Designing a minibinder against ribosomal protein uL18

How does a small helical protein hold on to a surface that mixes charged side chains, nonpolar groups and exposed strand backbone? Any polar group it covers gives up water and needs a partner in return. That is the problem posed by large ribosomal subunit protein uL18 from Methanococcus maripaludis, approached here with a 63-residue minibinder. All structures and binding outcomes are computational predictions, and none has been measured.

Target sequence: MAMNAKFRVPFRRRREGKTDFRQRLGLLLSGKPRLVARKSLNNVTAQLMAYDEKGDVVLVSAHSKELVKMGYKGHCGNLPAAYLTGLLLGAKAVKEDVKEAVLDKGLHRATKGAAIFAVLKGALDAGMDIPHGDKIIADEERLNGTHVKNYAESLKEDADAYKKQFSKYLEKGLNPEDLPEHVEELKEKILNL

Starting binder: MEFSEAELDAVEASDAGYNAAVNRRERAAQREVDEEGLEGDEEFNQVFDRYMDELFDRLYARQ

Backbone model:
């Protein structure tokens, strides 16, 4: 039938532009990707990585500075930021139907364990399925910023210490006592993307 | 690191564009630590984050 021949042209260009991408993604997902958390002095990065013959490939990534664009006013390297970055990673991954991952074997590296497990908790809360041990997730008060709120309240009688400790929060117009509510606002924004 | 408006456009347009920019910076960070003889997750993370900070600085300066 002549109509079938017409529908095949231009097969090569479309295949190279779209089909190669879909084939590559399928090959990279043939095993479960690894969840990697990276912490620097100022930021947290959460990534899903797959092995490729040319080295590791990042399939999904979230960086704590993305939270700033969404209105986050807390520190980008603290535990609430790690949780929110993990949540953002998971939201992106679930949107792309990447719902399973395994923790990177490097969980014991020099990065503080609480940050990687904050990222893990965020990814789990976004709907990812990631096997993990029973005991290693940071407590809720550290992930939601209650520990910062409590510390800020403990300093309220010493205005100089309070301003010294929380100057960056105050510059951004966030009282550190409000951090738990602020974290919840960001969590809702991320989950409604 | 070199920036192009096309890369920045792609980052803003899609997750795929963002992931490509991240992958390019992963490779650049690995090359830098290899050339400098740096061995360690912490050293890699600092180099990688510097490249990512540069990306975000450029993206947000466009607004």
């Amino acid at each position: 039938m002549a109509m079938n021949a017409k529908f095949r042209v231009p097969f090569r260009r479309r295949r190279e532009g779209k089909t190669d991408f879909r084939q590559r993604l399928g090959l990279l997902l043939s095993g479960k990707p690894r969840l990697v958390a990276r912490k620097s002095l100022n930021n947290v990065t959460a990534q899903l990585m797959a092995y490729d013959e040319k080295g590791d490939v990042v399939l999904v990534s979230a960086h704590s500075k993305e939270l700033v664009k969404m209105g986050y006013k807390g520190h980008c390297g603290n535990l609430p930021a790690a949780y929110l970055t993990g949540l953002l990673l998971g939201a992106k991954a679930v949107k792309e139907d990447v719902k399973e991952a395994v923790l990177d074997k490097g969980l014991h590296r020099a990065t503080k364990g609480a940050a990687i497990f904050a990222v893990l908790k965020g990814a789990l809360d976004a709907g990812m399925d990631i096997p993990h041990g029973d005991k290693i997730i940071a407590d809720e008060e550290r992930l939601n910023g209650t520990h910062v709120k409590n510390y800020a309240e403990s300093l309220k009688e010493d205005a100089d210490a309070y301003k010294k400790q929380f100057s960056k929060y105050l510059e951004k117009g966030l009282n550190p006592e409000d951090l738990p509510e602020h974290v919840e606002e960001l969590k809702e924004k991320i989950l409604n993307l | 690191m070199e920036f192009s408006e096309a890369e920045l456009d792609a980052v803003e347009a899609s997750d795929a564009g963002y992931n490509a920019a991240v992958n390019r910076r992963e490779r650049a960070a690995q090359r830098e630590v290899d050339e400098e003889g740096l061995e360690g997750d912490e050293e890699f993370n600092q180099v990688f984050d510097r490249y990512m900070d540069e990306l975000f600085d450029r993206l947000y300066a466009r607004q």

Each round alters the running best, initially the starting binder, which meets the target through its second and third helices.

Round 1 makes Tyr18→His + Val22→Tyr in helix 2. Both original residues rest against target Ser61, and Tyr18 also touches and hydrogen-bonds to target Glu66. The computed call is much worse. No reliable binding arrangement emerges, and the loss cannot be assigned to either substitution alone.

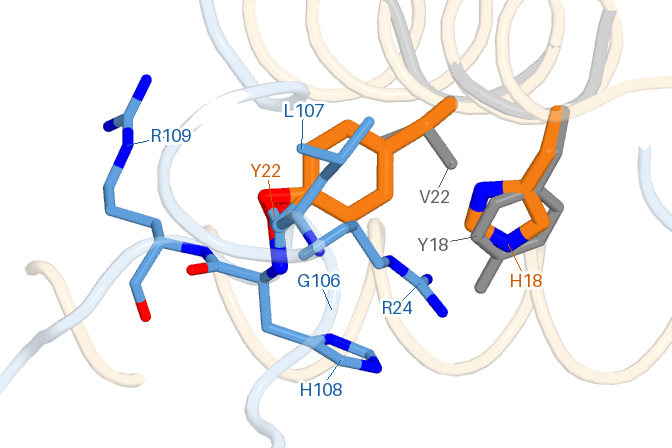
Tyr18→His + Val22→Tyr, with the old binder overlaid on the new pose, old side chains gray, new ones orange, and target Arg24 and Gly106 to Arg109 blue. Throughout, dashed lines are the polar contacts of just the one model drawn; only those that persist from model to model count as bonds in the text.

Round 2 makes Asp15→Glu + Tyr18→Phe + Asn23→Gln in the same helix. Asp15 lies near the like charge of target Glu96, Tyr18 bonds to target Glu66, and Asn23 bonds to the backbone of target Val58. Given these substitutions, the variant is expected to fall far short of the running best. Its placement is uncertain, leaving no dependable contacts to explain why.

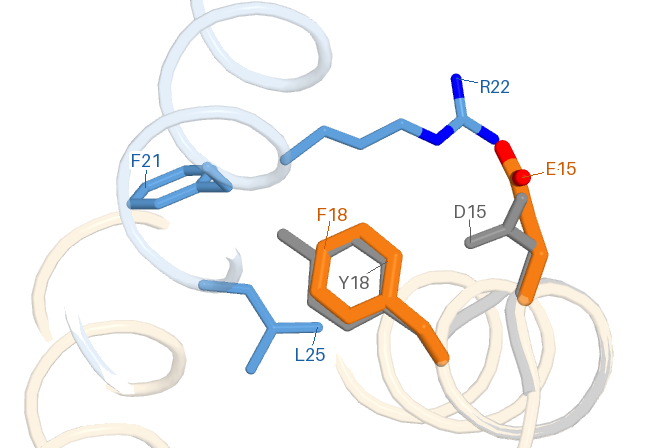
Asp15→Glu + Tyr18→Phe with target Phe21, Arg22 and Leu25, the old binder overlaid on the new pose.

Round 3 makes Val22→Ser alone, replacing a side chain that sits against target Val58 and Ser61. Here predicted binding gets much worse. The binder again finds no convincing position, which suggests that valine's compact nonpolar surface helps seat helix 2.

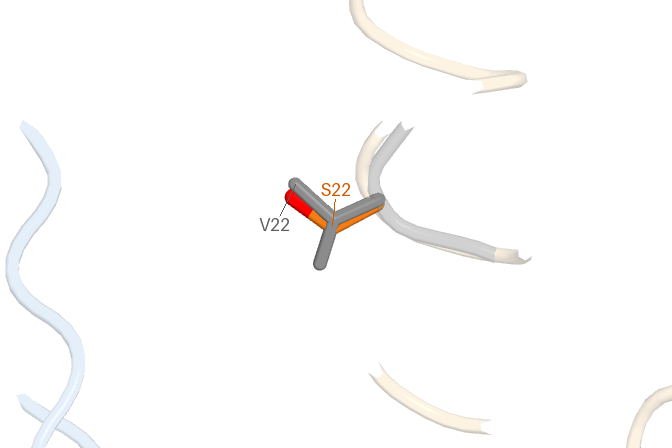
Val22→Ser, with the old binder overlaid on the new pose and no target residue near enough to draw.

Round 4 makes Glu26→Leu in helix 2. The glutamate forms a salt bridge with target Arg38, hydrogen-bonds to target Gln47 and touches target Val58. The variant is predicted to bind much better and becomes the running best. Leu26 lies against target Met49, while binder Val22 leaves target Val58 and binder Phe44 leaves target Arg38. Stripping water from the glutamate may have cost more than its polar contacts repaid.

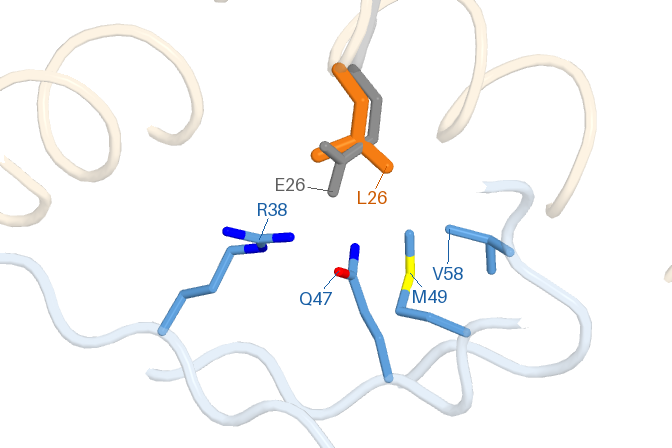
Glu26→Leu with target Arg38, Gln47, Met49 and Val58.

Round 5 makes Asn23→Gln + Asp41→Glu + Tyr60→Phe. Asn23 bonds to the target backbone at Val58. In helix 3, Asp41 grazes target Arg109, while Tyr60 bonds to the backbone of target Lys65 and leans on target Lys69. Following these substitutions, the binder is expected to bind more tightly, and all three are kept. Gln23 hydrogen-bonds to the backbone of target Asp56 and Val58, Phe60 rests on target Lys65, Val68 and Lys69, and Glu41 only brushes the target. The longer amide's reach and the ring's nonpolar packing are plausible contributors, though neither is isolated.

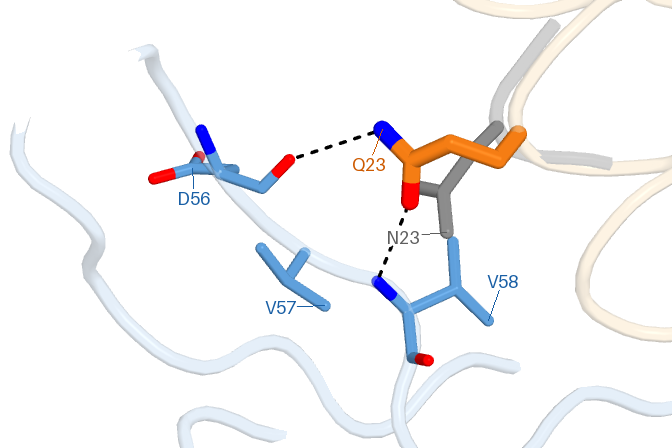
Asn23→Gln with target Asp56, Val57 and Val58.

Round 6 makes Asn19→Asp in helix 2, where the asparagine touches target Val58 and bonds to the backbone of target Leu59. As modelled, this binder binds more weakly than the running best. Asp19 bonds instead to the backbone of target Ser61, and the binder gains contacts with target Met1 and Met3. Aspartate lacks the amide's hydrogen-bond donor, which probably makes it a poorer partner for this strand.

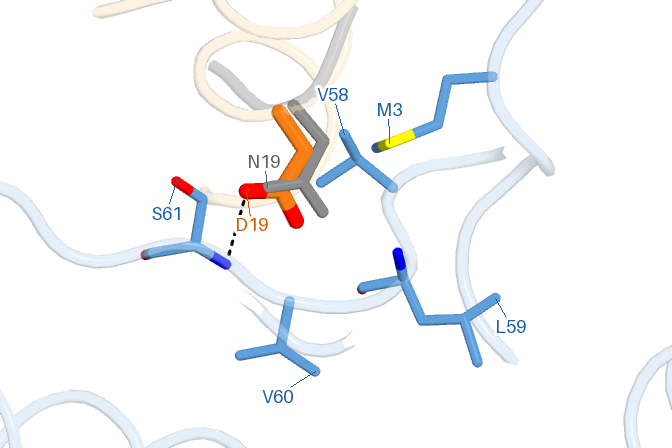
Asn19→Asp with target Met3 and Val58 to Ser61.

Round 7 makes Asp15→Arg + Gln46→Tyr. Asp15 is close to target Glu96, and Gln46, in helix 3, contacts target Ser40. The predicted call is much worse. No trustworthy complex forms, although arginine might have eased the charge repulsion. Either larger side chain could be responsible.

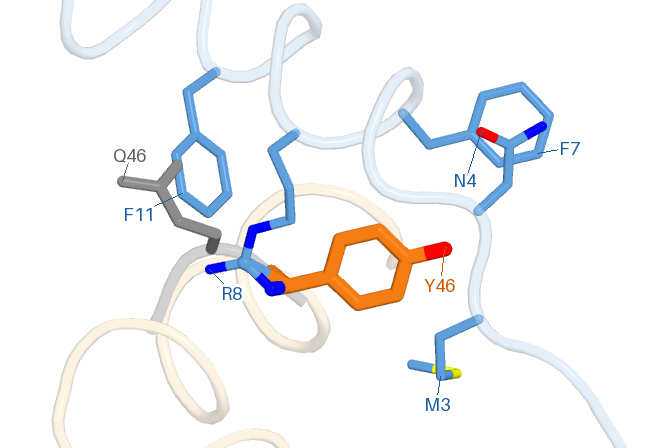
Gln46→Tyr with target Met3, Asn4, Phe7, Arg8 and Phe11, the old binder overlaid on the new pose.

Round 8 makes Phe60→Asp, replacing the ring that lies across target Lys65, Val68 and Lys69. Given this substitution, the variant is expected to fall well below the running best. Asp60 forms a salt bridge with target Lys69, but the ring's packing disappears, as does the bond from binder Asp53 to target Asn43. This patch seems to reward covering the valine and the lysines' hydrocarbon stems more than pairing with a charge.

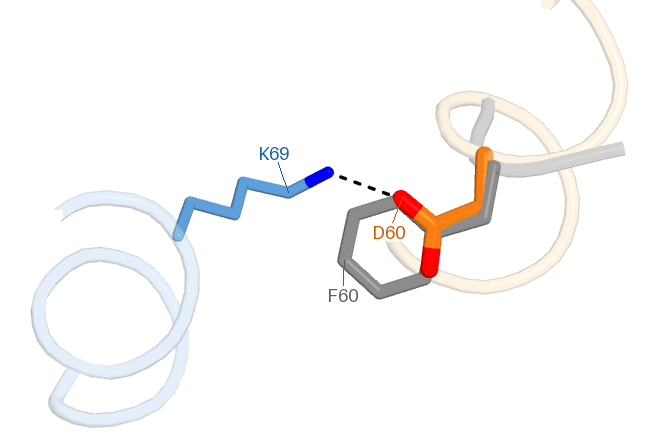
Phe60→Asp with target Lys69, the old binder overlaid on the new pose.

Round 9 makes Glu39→Tyr at a loop position with no lasting target contact. Predicted binding stays about where it was, and the substitution is not kept. Tyr39 only skims target Met3, and binder Glu41 gains a hydrogen bond to target His108. The position is probably too peripheral to matter much.

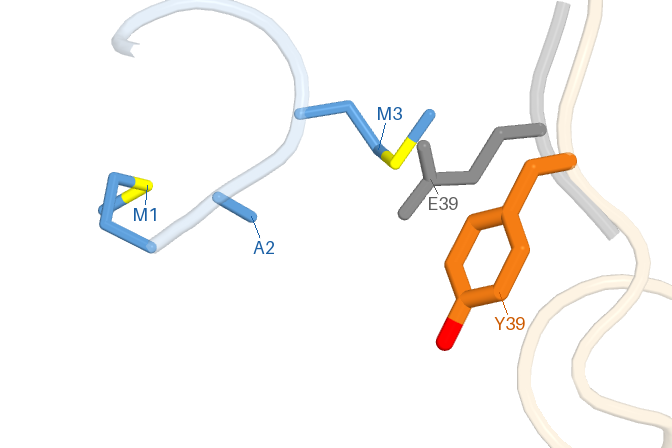
Glu39→Tyr with target Met1, Ala2 and Met3.

Round 10 makes Glu12→Leu + Tyr18→Phe + Gln23→Asn. Glu12, in helix 1, has no consistent target partner, Tyr18 bonds to target Glu66, and Gln23 bonds to the target backbone at Asp56 and Val58. The variant is predicted to bind much worse. The binder shifts, with Leu12 just grazing target Lys69. Phe18 keeps the ring contacts without the hydrogen bond, and Asn23 no longer reaches target Asp56. Either missing bond could contribute, but the substitutions cannot be separated.

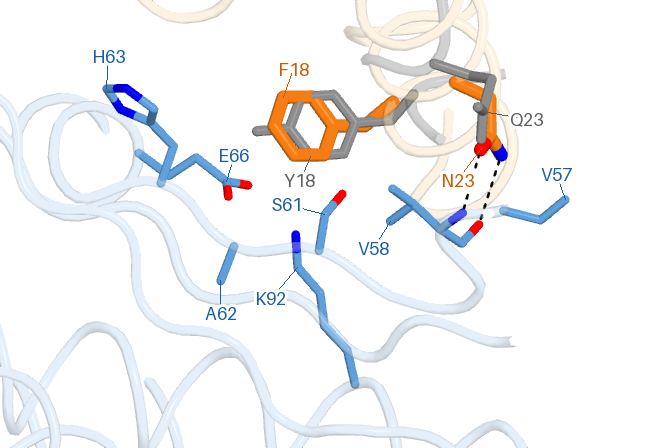
Tyr18→Phe + Gln23→Asn with target residues including Val57, Val58, Ser61 and Glu66.

Round 11 makes Phe56→Thr in helix 3, where the ring sits against target His63, Lys65 and Glu66. Following this substitution, the binder is expected to bind far less tightly. Thr56 keeps the first two contacts but misses target Glu66. Elsewhere, binder Gln23 loses its bond to target Asp56 while binder Asn19 and Val22 gain contacts. The large ring probably fills space that helps hold both helices in position.

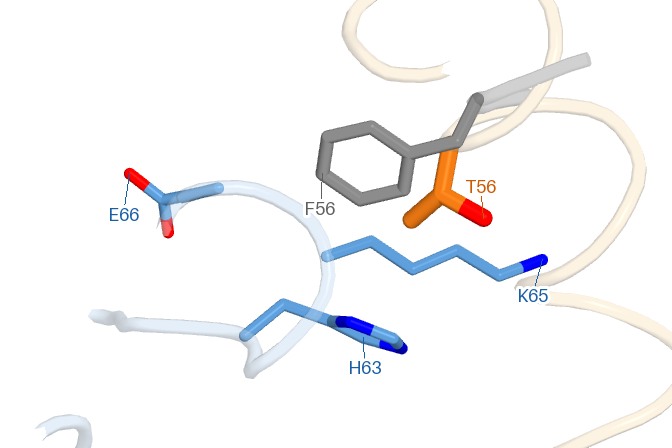
Phe56→Thr with target His63, Lys65 and Glu66.

Round 12 makes Glu42→Asp + Asp53→Glu in helix 3. Glu42 has no regular target contact, while Asp53 bonds to target Asn43 and pairs with the charge of target Lys65. As computed, this binder binds more strongly than the running best and replaces it. Asp42 remains unengaged, and Glu53 keeps the hydrogen bond but loses the salt bridge. These contacts do not explain the gain.

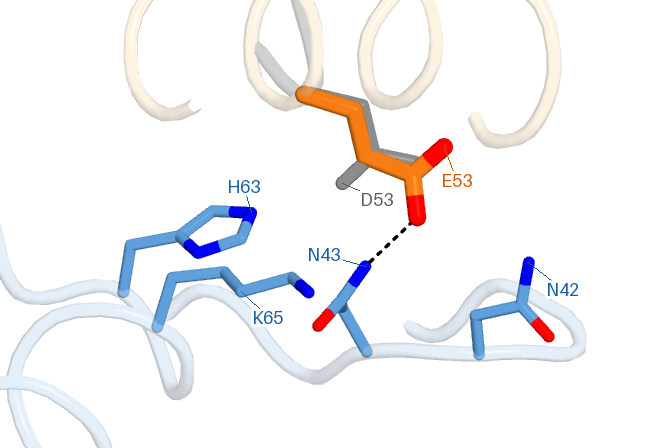
Asp53→Glu with target Asn42, Asn43, His63 and Lys65.

Round 13 makes Tyr18→His + Glu53→Ser, replacing the hydrogen-bond partners of target Glu66 and Asn43 respectively. The modelled call is much worse. His18 makes only glancing contact with target Ser61, Glu66 and Lys92, while Ser53 still bonds to target Asn43. Binder Phe60 also slips off target Val68. Losing tyrosine's reach is a plausible cause, though the serine may share the blame.

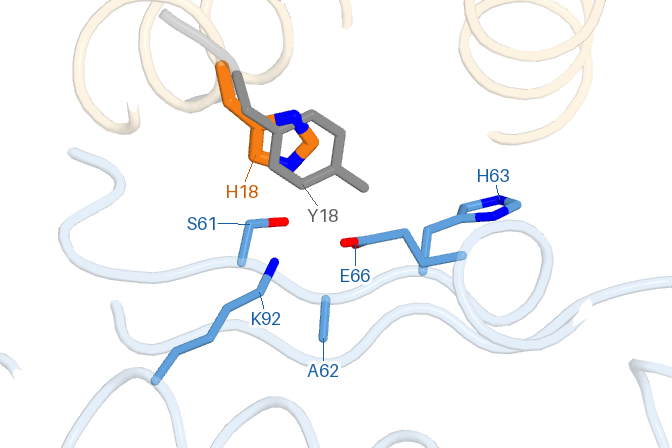
Tyr18→His with target Ser61, Ala62, His63, Glu66 and Lys92.

Round 14 makes Val22→Tyr + Gln23→Tyr + Met52→Ala. Val22 touches target Ser61, Gln23 bonds to the target backbone at Asp56 and Val58, and Met52, in helix 3, rests on target His63. Given these substitutions, the variant is expected to fall far short of the running best. It has no dependable placement, so crowding by the tyrosines and lost methionine packing remain guesses.

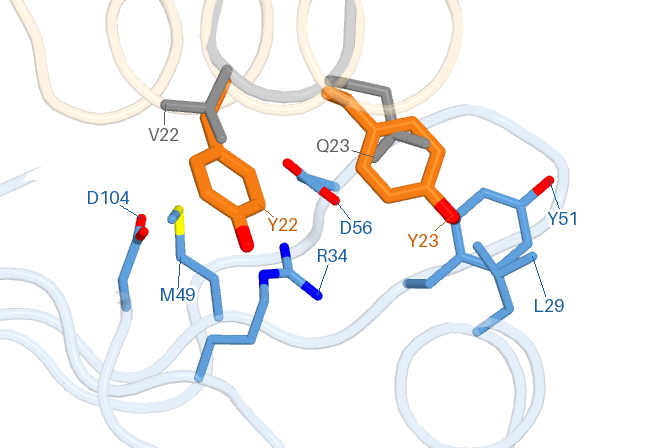
Val22→Tyr + Gln23→Tyr with target residues including Met49, Tyr51 and Asp56, the old binder overlaid on the new pose.

The best design overall comes from round 12 and is predicted to bind much better than the start. It carries Asn23→Gln + Glu26→Leu + Asp41→Glu + Glu42→Asp + Asp53→Glu + Tyr60→Phe.

Final binder: MEFSEAELDAVEASDAGYNAAVQRRLRAAQREVDEEGLEGEDEFNQVFDRYMEELFDRLFARQ

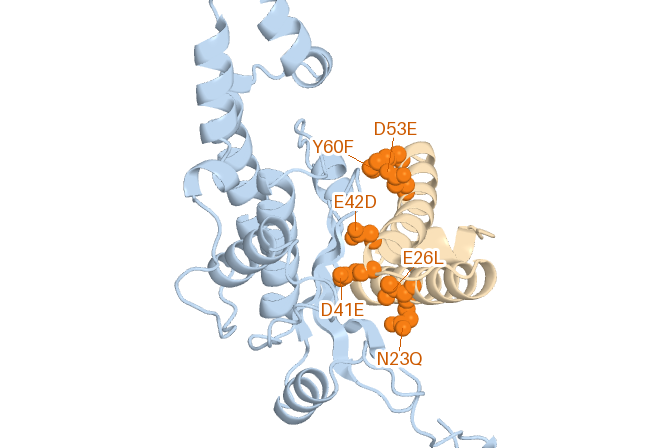
The final complex, with the target pale blue, the binder pale orange and side chains that differ from the start as orange spheres.

The predictions favor neutral amides facing the target backbone from Asp56 to Ser61, supplied by binder Asn19 and Gln23. Nearby they favor nonpolar side chains, with valine at binder position 22 and leucine at 26. The leucine gives the clearest single gain, although it keeps no steady target contact in the final complex. Binder positions 56 and 60 do best with aromatic rings covering the target surface from His63 to Lys69. Binder Tyr18 offers target Glu66 both a ring and a hydroxyl, but its support, like that for Gln23, comes only from combined substitutions.

The modelled interface also rests on binder Phe48 against target Arg38 and Thr45, binder Met52 against target His63, and the acidic binder residues Asp49 and Glu53 bonding to target Asn43, none tested alone. The predictions argue against shrinking the aromatic rings, making position 22 small and polar, or placing an acid at 19, 26 or 60, even where it can form a salt bridge.